Antibody variants against a Pseudomonadota glutaredoxin

The target is glutaredoxin from Pseudomonadota: MKSVEIYTSPLCGFCHAAKRLLKQKGVEFSEVNVLTNPGRKQEMIQRANGGYTVPQIFIGETHVGGCDELYALEQAGKLDPLLAA

The starting antibody Fv, numbered sequentially along each chain, is: VH: QVQLVQSGAEVKKPGASVKVSCKASGYTFTYYDMHWVRQAPGQGLEWMGYINDDNGATKYHQNFKDRVTMTRDTSISTAYMELSRLRSDDTAVYYCARLEVAFSPSYIFAYWGQGTTVTVSS VL: DIVMSQSPSSLSASVGDRVTITCKSSQSLYNSFMGLYELAWYQQKPGKSPKLLIYWADIRLSGVPDRFSGSGSGTDFTLTISSLQPEDFATYYCQQTLPNGTFGQGTKLEIK

Folding the sequences together gives this model.
């Protein structure tokens, strides 16, 4: 399984939905809370090529995007192959 | 630190208009929508609508859509709510409010202005 | 719009009491996509703007004392203050947090 990292904030419903899907897949992920770690918000924006909204999801070296992009991969049957090593 | 500072109290006659301002600081203004909520004396809270502070797109509650106009000036990080054809039952405290997270579908108001009292009397 | 009904409209209690305020919605507040209930609680003191206490029915906002708790599901929700303090004198509002964000009419809590 590739590493999964998700940038989040409190009160973020799309962050909750994204984590819910990853948990349903049995995926371990690291979570970066950008509200409590303000320096990590700038890191997120840089890694996301200017994307300032949460969530931002990275699977290995691949920037998936946010919740909509993660669910689109799942609906297309492409999420499981991306998670595989 | 997020701050929302509103314009001062207004007294208006029926039929007039009022324009309330809400100046934002402590965050990138164009990243968030600005919501407006009012509270009549001794009554509950009533959501009025929002404006996208980046592109100016609005959504108004049906009860206000014929009389409310929401605008913003990104150069001074300020949102505006104008209510026209005022009636005595428009007497209320008007609040601007912001969600914690940009583009959240959940209307959870984490930050509030101090309120602007608008009194409509003949 | 989803109608939010609070009970009671007002109540008086003593410092140290356990207080329960209920909120009922006209339809389920379950968000199946997010797996959560779209319900928030606010505290408002006289002359002040509302203050968010609890979101998604049972999650306490950081900095809110742990004597405040939320519970419920579907259409029936409860705010509990486990040991009332003098500073808890306020009006409490529930809110469905789906679009349009309808509020309950409020519950005024007076401390004897």
């Amino acid at each position: 399984m590739k590493s999964v990292e998700i940038y989040t904030s409190p009160l973020c419903g799309f962050c909750h939905a994204a984590k819910r899907l990853l948990k349903q897949k049995g995926v371990e992920f690291s979570e970066v809370n950008v509200l409590t770690n303000p320096g990590r918000k700038q890191e997120m924006i840089q890694r996301a090529n200017g994307g300032y909204t949460v969530p931002q999801i990275f699977i290995g070296e691949t920037h998936v995007g946010g919740c909509d992009e993660l669910y689109a991969l799942e609906q297309a049957g492409k999420l499981d192959p991306l998670l595989a090593a | 630190q997020v701050q929302l500072v509103q314009s001062g109290a207004e007294v208006k006659k029926p039929g007039a208009s009022v324009k309330v301002s809400c100046k934002a600081s402590g965050y990138t203004f164009t990243y968030y929508d600005m919501h407006w909520v009012r509270q009549a004396p001794g009554q509950g809270l009533e959501w009025m609508g929002y404006i996208n502070d980046d592109n100016g797109a609005t959504k108004y509650h049906q009860n206000f859509k014929d009389r409310v106009t929401m605008t913003r000036d990104t150069s001074i990080s300020t949102a505006y709510m104008e209510l026209s054809r005022l009636r005595s039952d428009d007497t209320a405290v008007y609040y601007c409010a912001r969600l914690e997270v940009a583009f959240s579908p959940s209307y959870i108001f984490a930050y509030w202005g101090q309120g602007t009292t608008v009194t409509v009397s003949s | 719009d989803i109608v939010m009904s609070q009970s009671p409209s007002s109540l008086s209690a003593s410092v140290g009491d356990r207080v329960t305020i209920t909120c009922k919605s006209s339809q389920s507040l379950y968000n199946s996509f997010m797996g959560l209930y779209e319900l928030a609680w606010y505290q408002q003191k006289p002359g002040k703007s509302p203050k968010l206490l609890i979101y998604w029915a049972d999650i306490r906002l950081s900095g809110v004392p742990d004597r405040f708790s939320g519970s419920g599901s579907g259409t029936d929700f409860t705010l509990t203050i486990s040991s009332l303090q003098p500073e808890d004198f306020a009006t409490y509002y529930c809110q469905q947090t789906l679009p349009n964000g309808t509020f309950g009419q409020g519950t005024k809590l007076e401390i004897k």

Every structure and binding outcome described here comes from computation rather than experiment.

In the starting design, the first baseline, light-chain Leu36 rests against target His16, and light-chain Leu61 grazes target Leu11. What happens to binding when the binder carries Leu36 to Phe and Leu61 to Val?

Result: Predicted binding deteriorates sharply, with no reliable bound structure. The rigid ring may fit poorly beside His16, but the two edits cannot be judged separately.

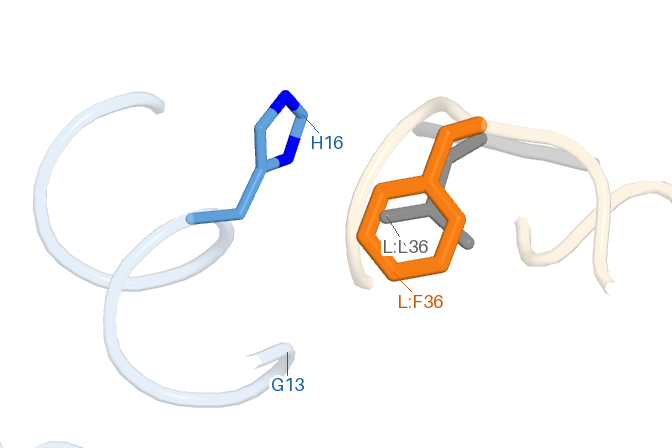
Light-chain Leu36 to Phe is overlaid on the baseline pose, with the old side chain gray, the new one orange, and target Gly13 and His16 blue. The close-ups each come from a single predicted structure, whose polar contacts are dashed; the text counts only contacts that most of the models share.

Light-chain Gly35 brushes target His16 and Arg20, while light-chain Tyr55, a framework residue, lies against target Leu11. Is it true that Gly35 to Pro with Tyr55 to Trp would leave binding unaffected?

Result: No, predicted binding drops steeply, and the binder's placement becomes uncertain. Proline may strain the CDR-L1 backbone, or tryptophan may crowd Leu11.

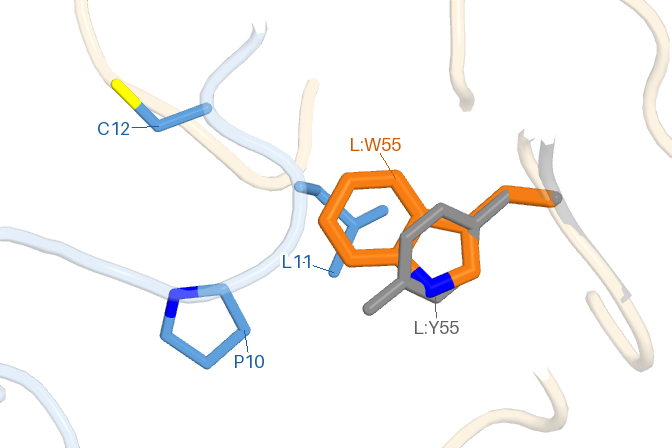
Light-chain Tyr55 to Trp is overlaid on the baseline pose beside target Pro10, Leu11 and Cys12.

Heavy-chain Val101, in CDR-H3, sits against target Cys12. True or false: relative to the baseline, Val101 to Leu would favor binding.

Result: False; it is predicted to disfavor binding strongly, and no dependable complex emerges. Leucine is also hydrophobic but reaches farther, which suggests a tight space suited to a short side chain.

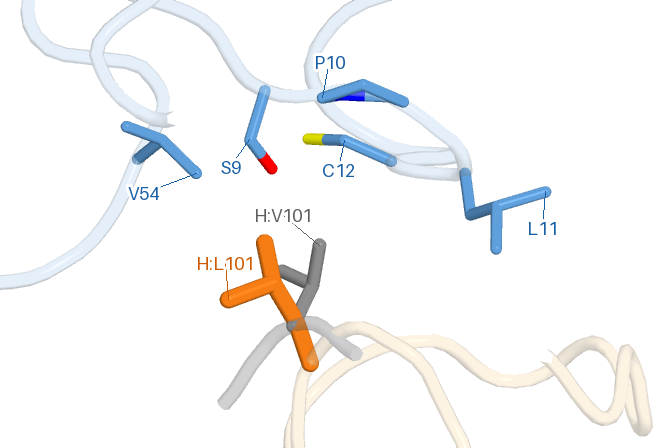
Heavy-chain Val101 to Leu is shown with target Ser9, Pro10, Leu11, Cys12 and Val54.

Heavy-chain Asp53, in CDR-H2, has no lasting contact with the target, and light-chain Gly35 only skims target His16 and Arg20. Were the binder to carry Asp53 to Ala and Gly35 to Glu, how would it fare?

Result: Better in the prediction, so this mutant becomes the baseline. Glu35 lies along Arg20 and forms a salt bridge with it, while light-chain Leu36 loses its contact with His16. The charge pairing is a plausible cause, although Ala53, still without a steady partner, could help indirectly.

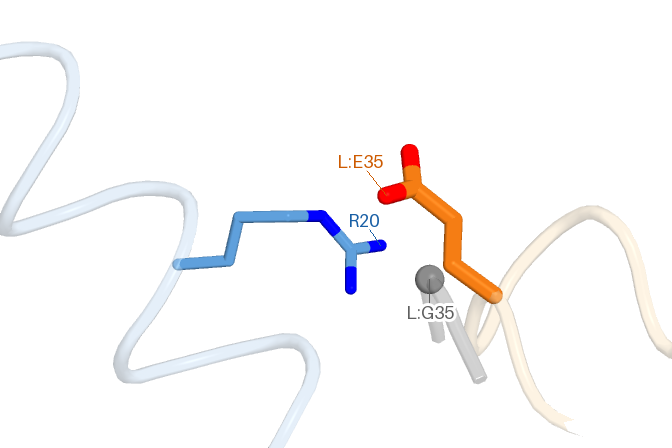
Light-chain Gly35 to Glu is shown with target Arg20.

In this baseline, heavy-chain Tyr32 hydrogen-bonds to target Lys41. Light-chain Met34 covers target Gly13 and Phe14, and its backbone hydrogen-bonds to target His16 and Arg20. What is the impact of Tyr32 to Asp with Met34 to Gln on binding strength?

Result: Computed binding strength decreases greatly, leaving the docking in doubt. Aspartate may be too short to reach Lys41, and polar glutamine may suit the Phe14 surface less well than methionine.

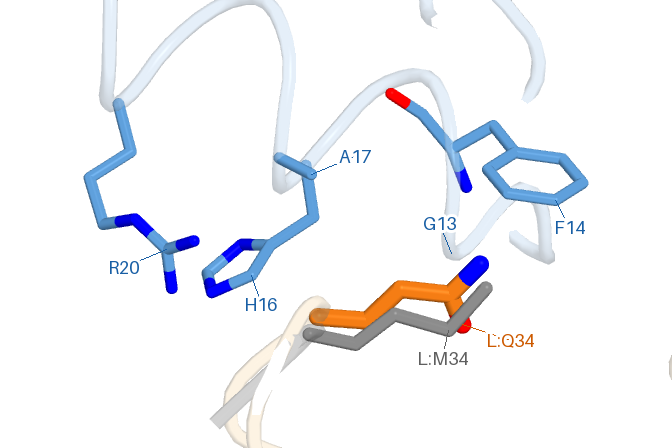
Light-chain Met34 to Gln is shown with target Gly13, Phe14, His16, Ala17 and Arg20.

Within CDR-L1, light-chain Met34 contacts target Gly13 and Phe14, and its neighbor Glu35 pairs with target Arg20. What happens to binding with Met34 to Tyr and Glu35 to Gly?

Result: Modelled binding deteriorates badly, with no trustworthy arrangement of the partners. Glycine cannot make the salt bridge, but the starting design docks with glycine there, so the bulky tyrosine may well add a problem of its own.

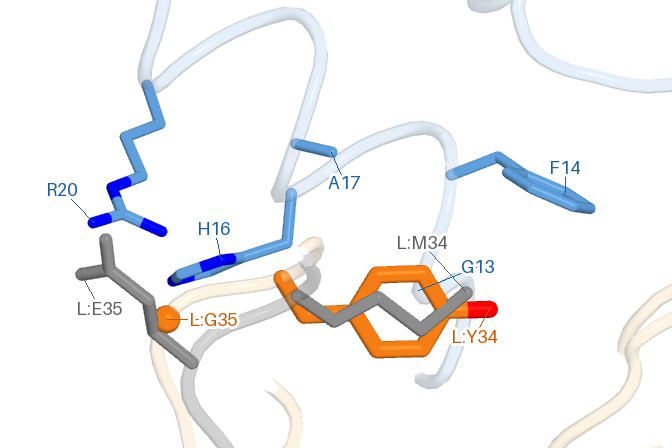
Light-chain Met34 to Tyr and Glu35 to Gly are shown with target Gly13, Phe14, His16, Ala17 and Arg20.

Light-chain Phe33 nestles among target Phe14, Ala17, Cys67 and Tyr71, its backbone hydrogen-bonded to target Arg20. Light-chain Tyr55 meets target Leu11. Is it true that Phe33 to Trp with Tyr55 to Asn would leave binding unaffected?

Result: No, binding is expected to fall a long way, and the bound structure is unresolved. Tryptophan may overfill the hydrophobic pocket, asparagine may leave Leu11 less covered, or both.

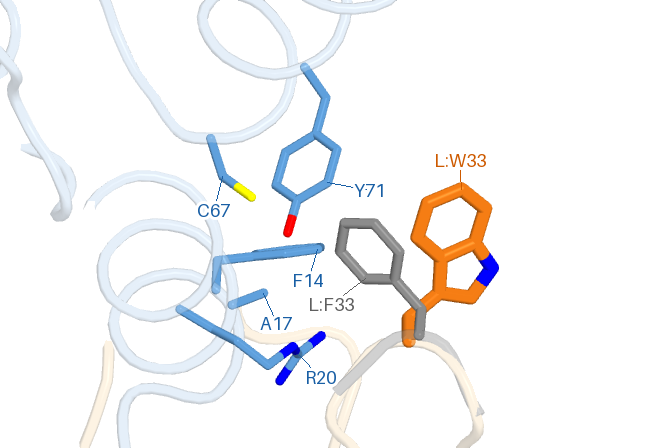
Light-chain Phe33 to Trp is overlaid on the baseline pose among target Phe14, Ala17, Arg20, Cys67 and Tyr71.

Heavy-chain Glu100, in CDR-H3, leans on target Leu11 and Leu35, while light-chain Glu35 holds target Arg20. True or false: Glu100 to Asp with Glu35 to Arg would favor binding.

Result: False; the pair heavily disfavors predicted binding and yields no credible pose. Arginine would set a positive charge against Arg20, and aspartate offers the leucines a shorter carbon chain. Either could be responsible.

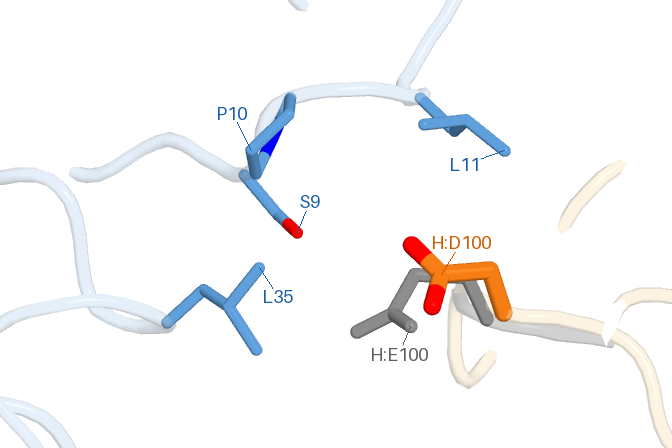
Heavy-chain Glu100 to Asp is shown with target Ser9, Pro10, Leu11 and Leu35.

Heavy-chain Ile108, in CDR-H3, presses on target Leu11, and light-chain Phe33 occupies the pocket beside target Phe14. Were the binder to carry Ile108 to Thr and Phe33 to Leu, how would it fare?

Result: Far worse than the baseline in the prediction, with no settled position on the target. Both edits shrink a hydrophobic side chain, so looser packing at either site is a reasonable guess.

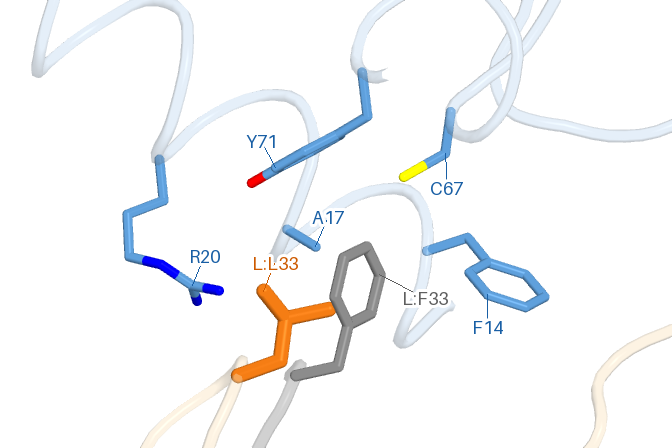
Light-chain Phe33 to Leu is overlaid on the baseline pose among target Phe14, Ala17, Arg20, Cys67 and Tyr71.

Heavy-chain Tyr31, in CDR-H1, rests on target Tyr52. What is the impact of Tyr31 to Trp on binding strength?

Result: Predicted binding strength is essentially unaffected, and the baseline keeps tyrosine. Tryptophan retains the Tyr52 contact and also reaches target Ile45, but the smaller ring appears to be enough.

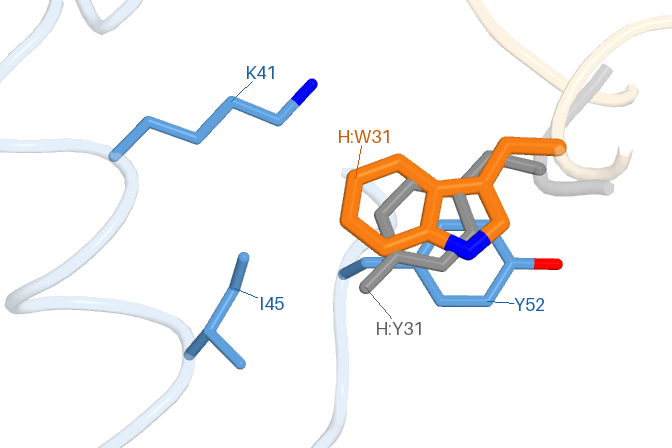
Heavy-chain Tyr31 to Trp is shown with target Lys41, Ile45 and Tyr52.

Heavy-chain Ala102, in CDR-H3, also touches target Tyr52, and light-chain Tyr55 borders target Leu11. What happens to binding with Ala102 to Ser and Tyr55 to Leu?

Result: Computed binding deteriorates severely, and the new contacts cannot be read reliably. Serine may bury an unpaired hydroxyl, while leucine lacks tyrosine's flat ring and hydrogen-bonding group. Neither effect is isolated.

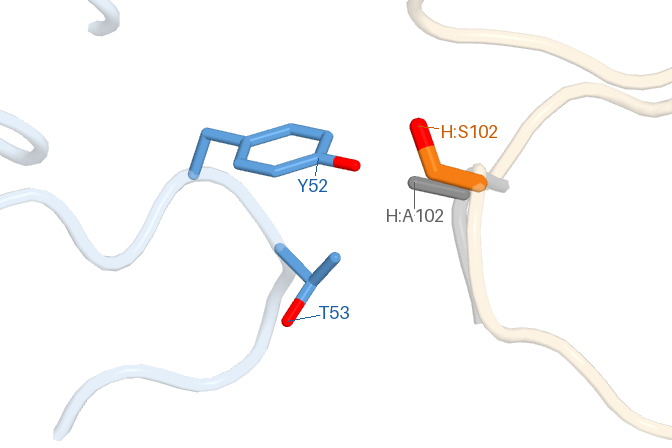
Heavy-chain Ala102 to Ser is shown with target Tyr52 and Thr53.

Heavy-chain Ala110, in CDR-H3, makes no consistent contact with the target. Is it true that Ala110 to Met would leave binding unaffected?

Result: No, predicted binding rises, and this mutant becomes the baseline. Methionine just reaches target Leu11 and Leu35. Its flexible, nonpolar chain may fill spare room beside them, though such light contacts explain the gain only partly.

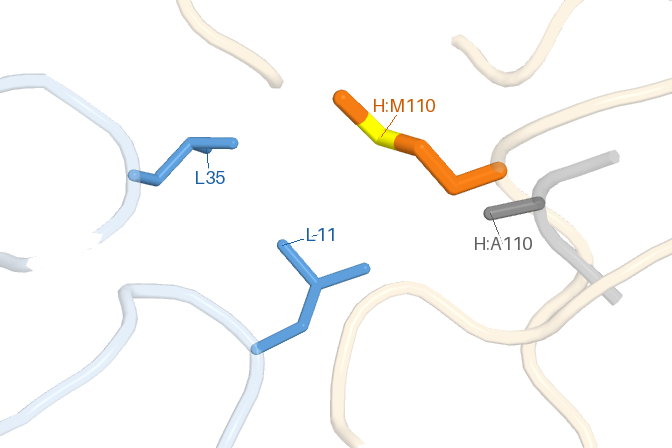
Heavy-chain Ala110 to Met is shown with target Leu11 and Leu35.

Light-chain Leu61, in CDR-L2, makes only glancing contact with target Leu11. True or false: Leu61 to Tyr would favor binding.

Result: False; predicted binding stays about level, and leucine is kept. Tyr61 settles against Leu11 and heavy-chain Met110 against target Leu35, but light-chain Tyr55 loses a hydrogen bond to the backbone of target Pro10. The gains and the loss may cancel.

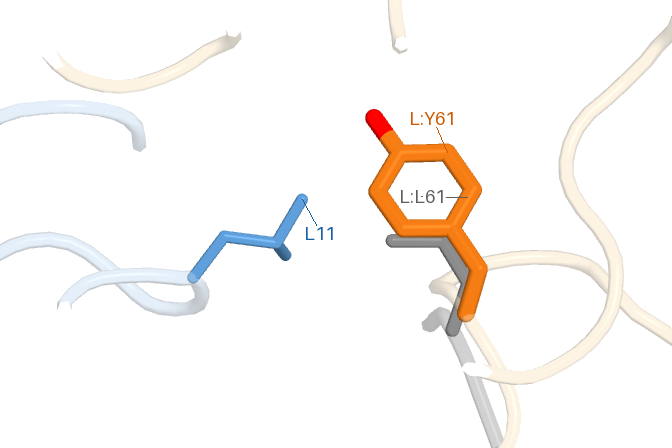
Light-chain Leu61 to Tyr is shown with target Leu11.

Heavy-chain Tyr31 still lies against target Tyr52. Were the binder to carry Tyr31 to Asn, how would it fare?

Result: Worse than the baseline in the prediction, so tyrosine stays. Asparagine also touches Tyr52, but since tyrosine and tryptophan perform alike, a broad aromatic face probably serves better than a small polar group.

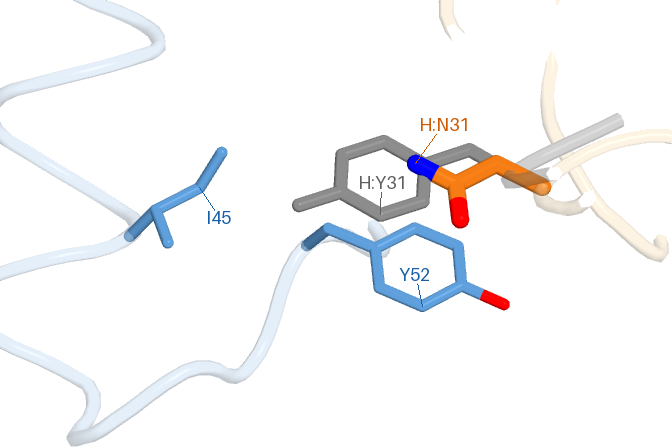
Heavy-chain Tyr31 to Asn is shown with target Ile45 and Tyr52.

In the baseline, heavy-chain Phe103 of CDR-H3 contacts target Phe14, and light-chain Trp56 of CDR-L2 spans target Leu11, Cys12 and Gly13. What is the impact of Phe103 to His with Trp56 to Met on binding strength?

Result: Predicted binding strength increases, and both edits are kept. His103 rests on target Tyr52 and hydrogen-bonds to it, while Met56 touches target Leu11 and His16. Hydrogen bonds are lost from heavy-chain Glu100 to target Ser9 and from the light-chain Met34 backbone to His16. A polar ring and a more pliable side chain may outweigh those losses, but neither edit can take the credit alone.

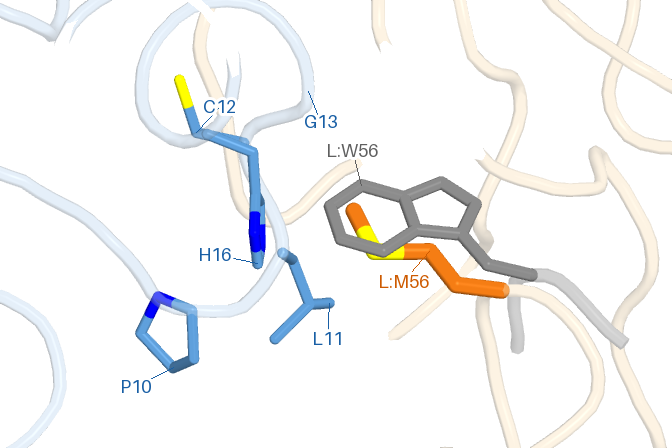
Light-chain Trp56 to Met is shown with target Pro10, Leu11, Cys12, Gly13 and His16.

This mutant is the best overall, with a confidently modelled interface and predicted binding far better than the start. It carries heavy-chain Asp53 to Ala, Phe103 to His and Ala110 to Met, plus light-chain Gly35 to Glu and Trp56 to Met.

Its sequence is: VH: QVQLVQSGAEVKKPGASVKVSCKASGYTFTYYDMHWVRQAPGQGLEWMGYINADNGATKYHQNFKDRVTMTRDTSISTAYMELSRLRSDDTAVYYCARLEVAHSPSYIFMYWGQGTTVTVSS VL: DIVMSQSPSSLSASVGDRVTITCKSSQSLYNSFMELYELAWYQQKPGKSPKLLIYMADIRLSGVPDRFSGSGSGTDFTLTISSLQPEDFATYYCQQTLPNGTFGQGTKLEIK

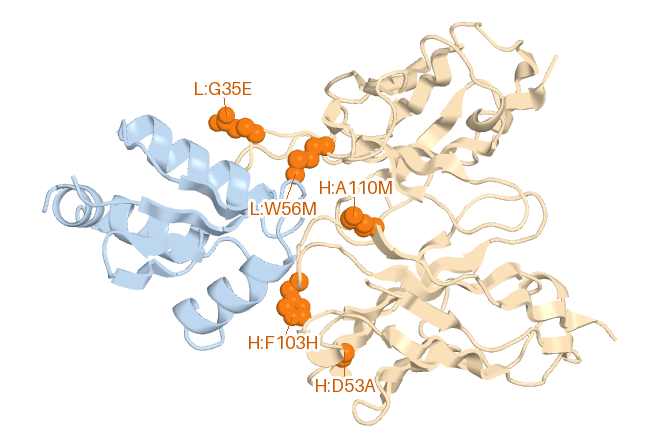
The whole final complex is shown with the target pale blue, the binder pale orange, and side chains that differ from the start as orange spheres.

What does this target want from a binder? The predictions favor closely fitted, largely nonpolar packing around its Leu11 and Cys12 loop. This comes from heavy-chain Glu100, Val101 and Ile108 and light-chain Tyr55 and Met56, with heavy-chain Met110 at the edge. On the target helix running through Phe14 and Arg20, they favor hydrophobic light-chain Phe33 and Met34 and heavy-chain Pro105, along with an acid at light-chain position 35. Around target Tyr52, they favor an aromatic ring at heavy-chain position 31, small Ala102 and hydrogen-bonding His103, while heavy-chain Tyr32 bonds to target Lys41.

The predictions argue most directly against lengthening heavy-chain Val101 to leucine or swapping heavy-chain Tyr31 for a small polar residue. Every mutant that replaces light-chain Phe33, Met34 or Tyr55 is also predicted to bind far worse, although each carries a second edit. Larger rings at heavy-chain position 31 and light-chain position 61 add contact without a predicted benefit.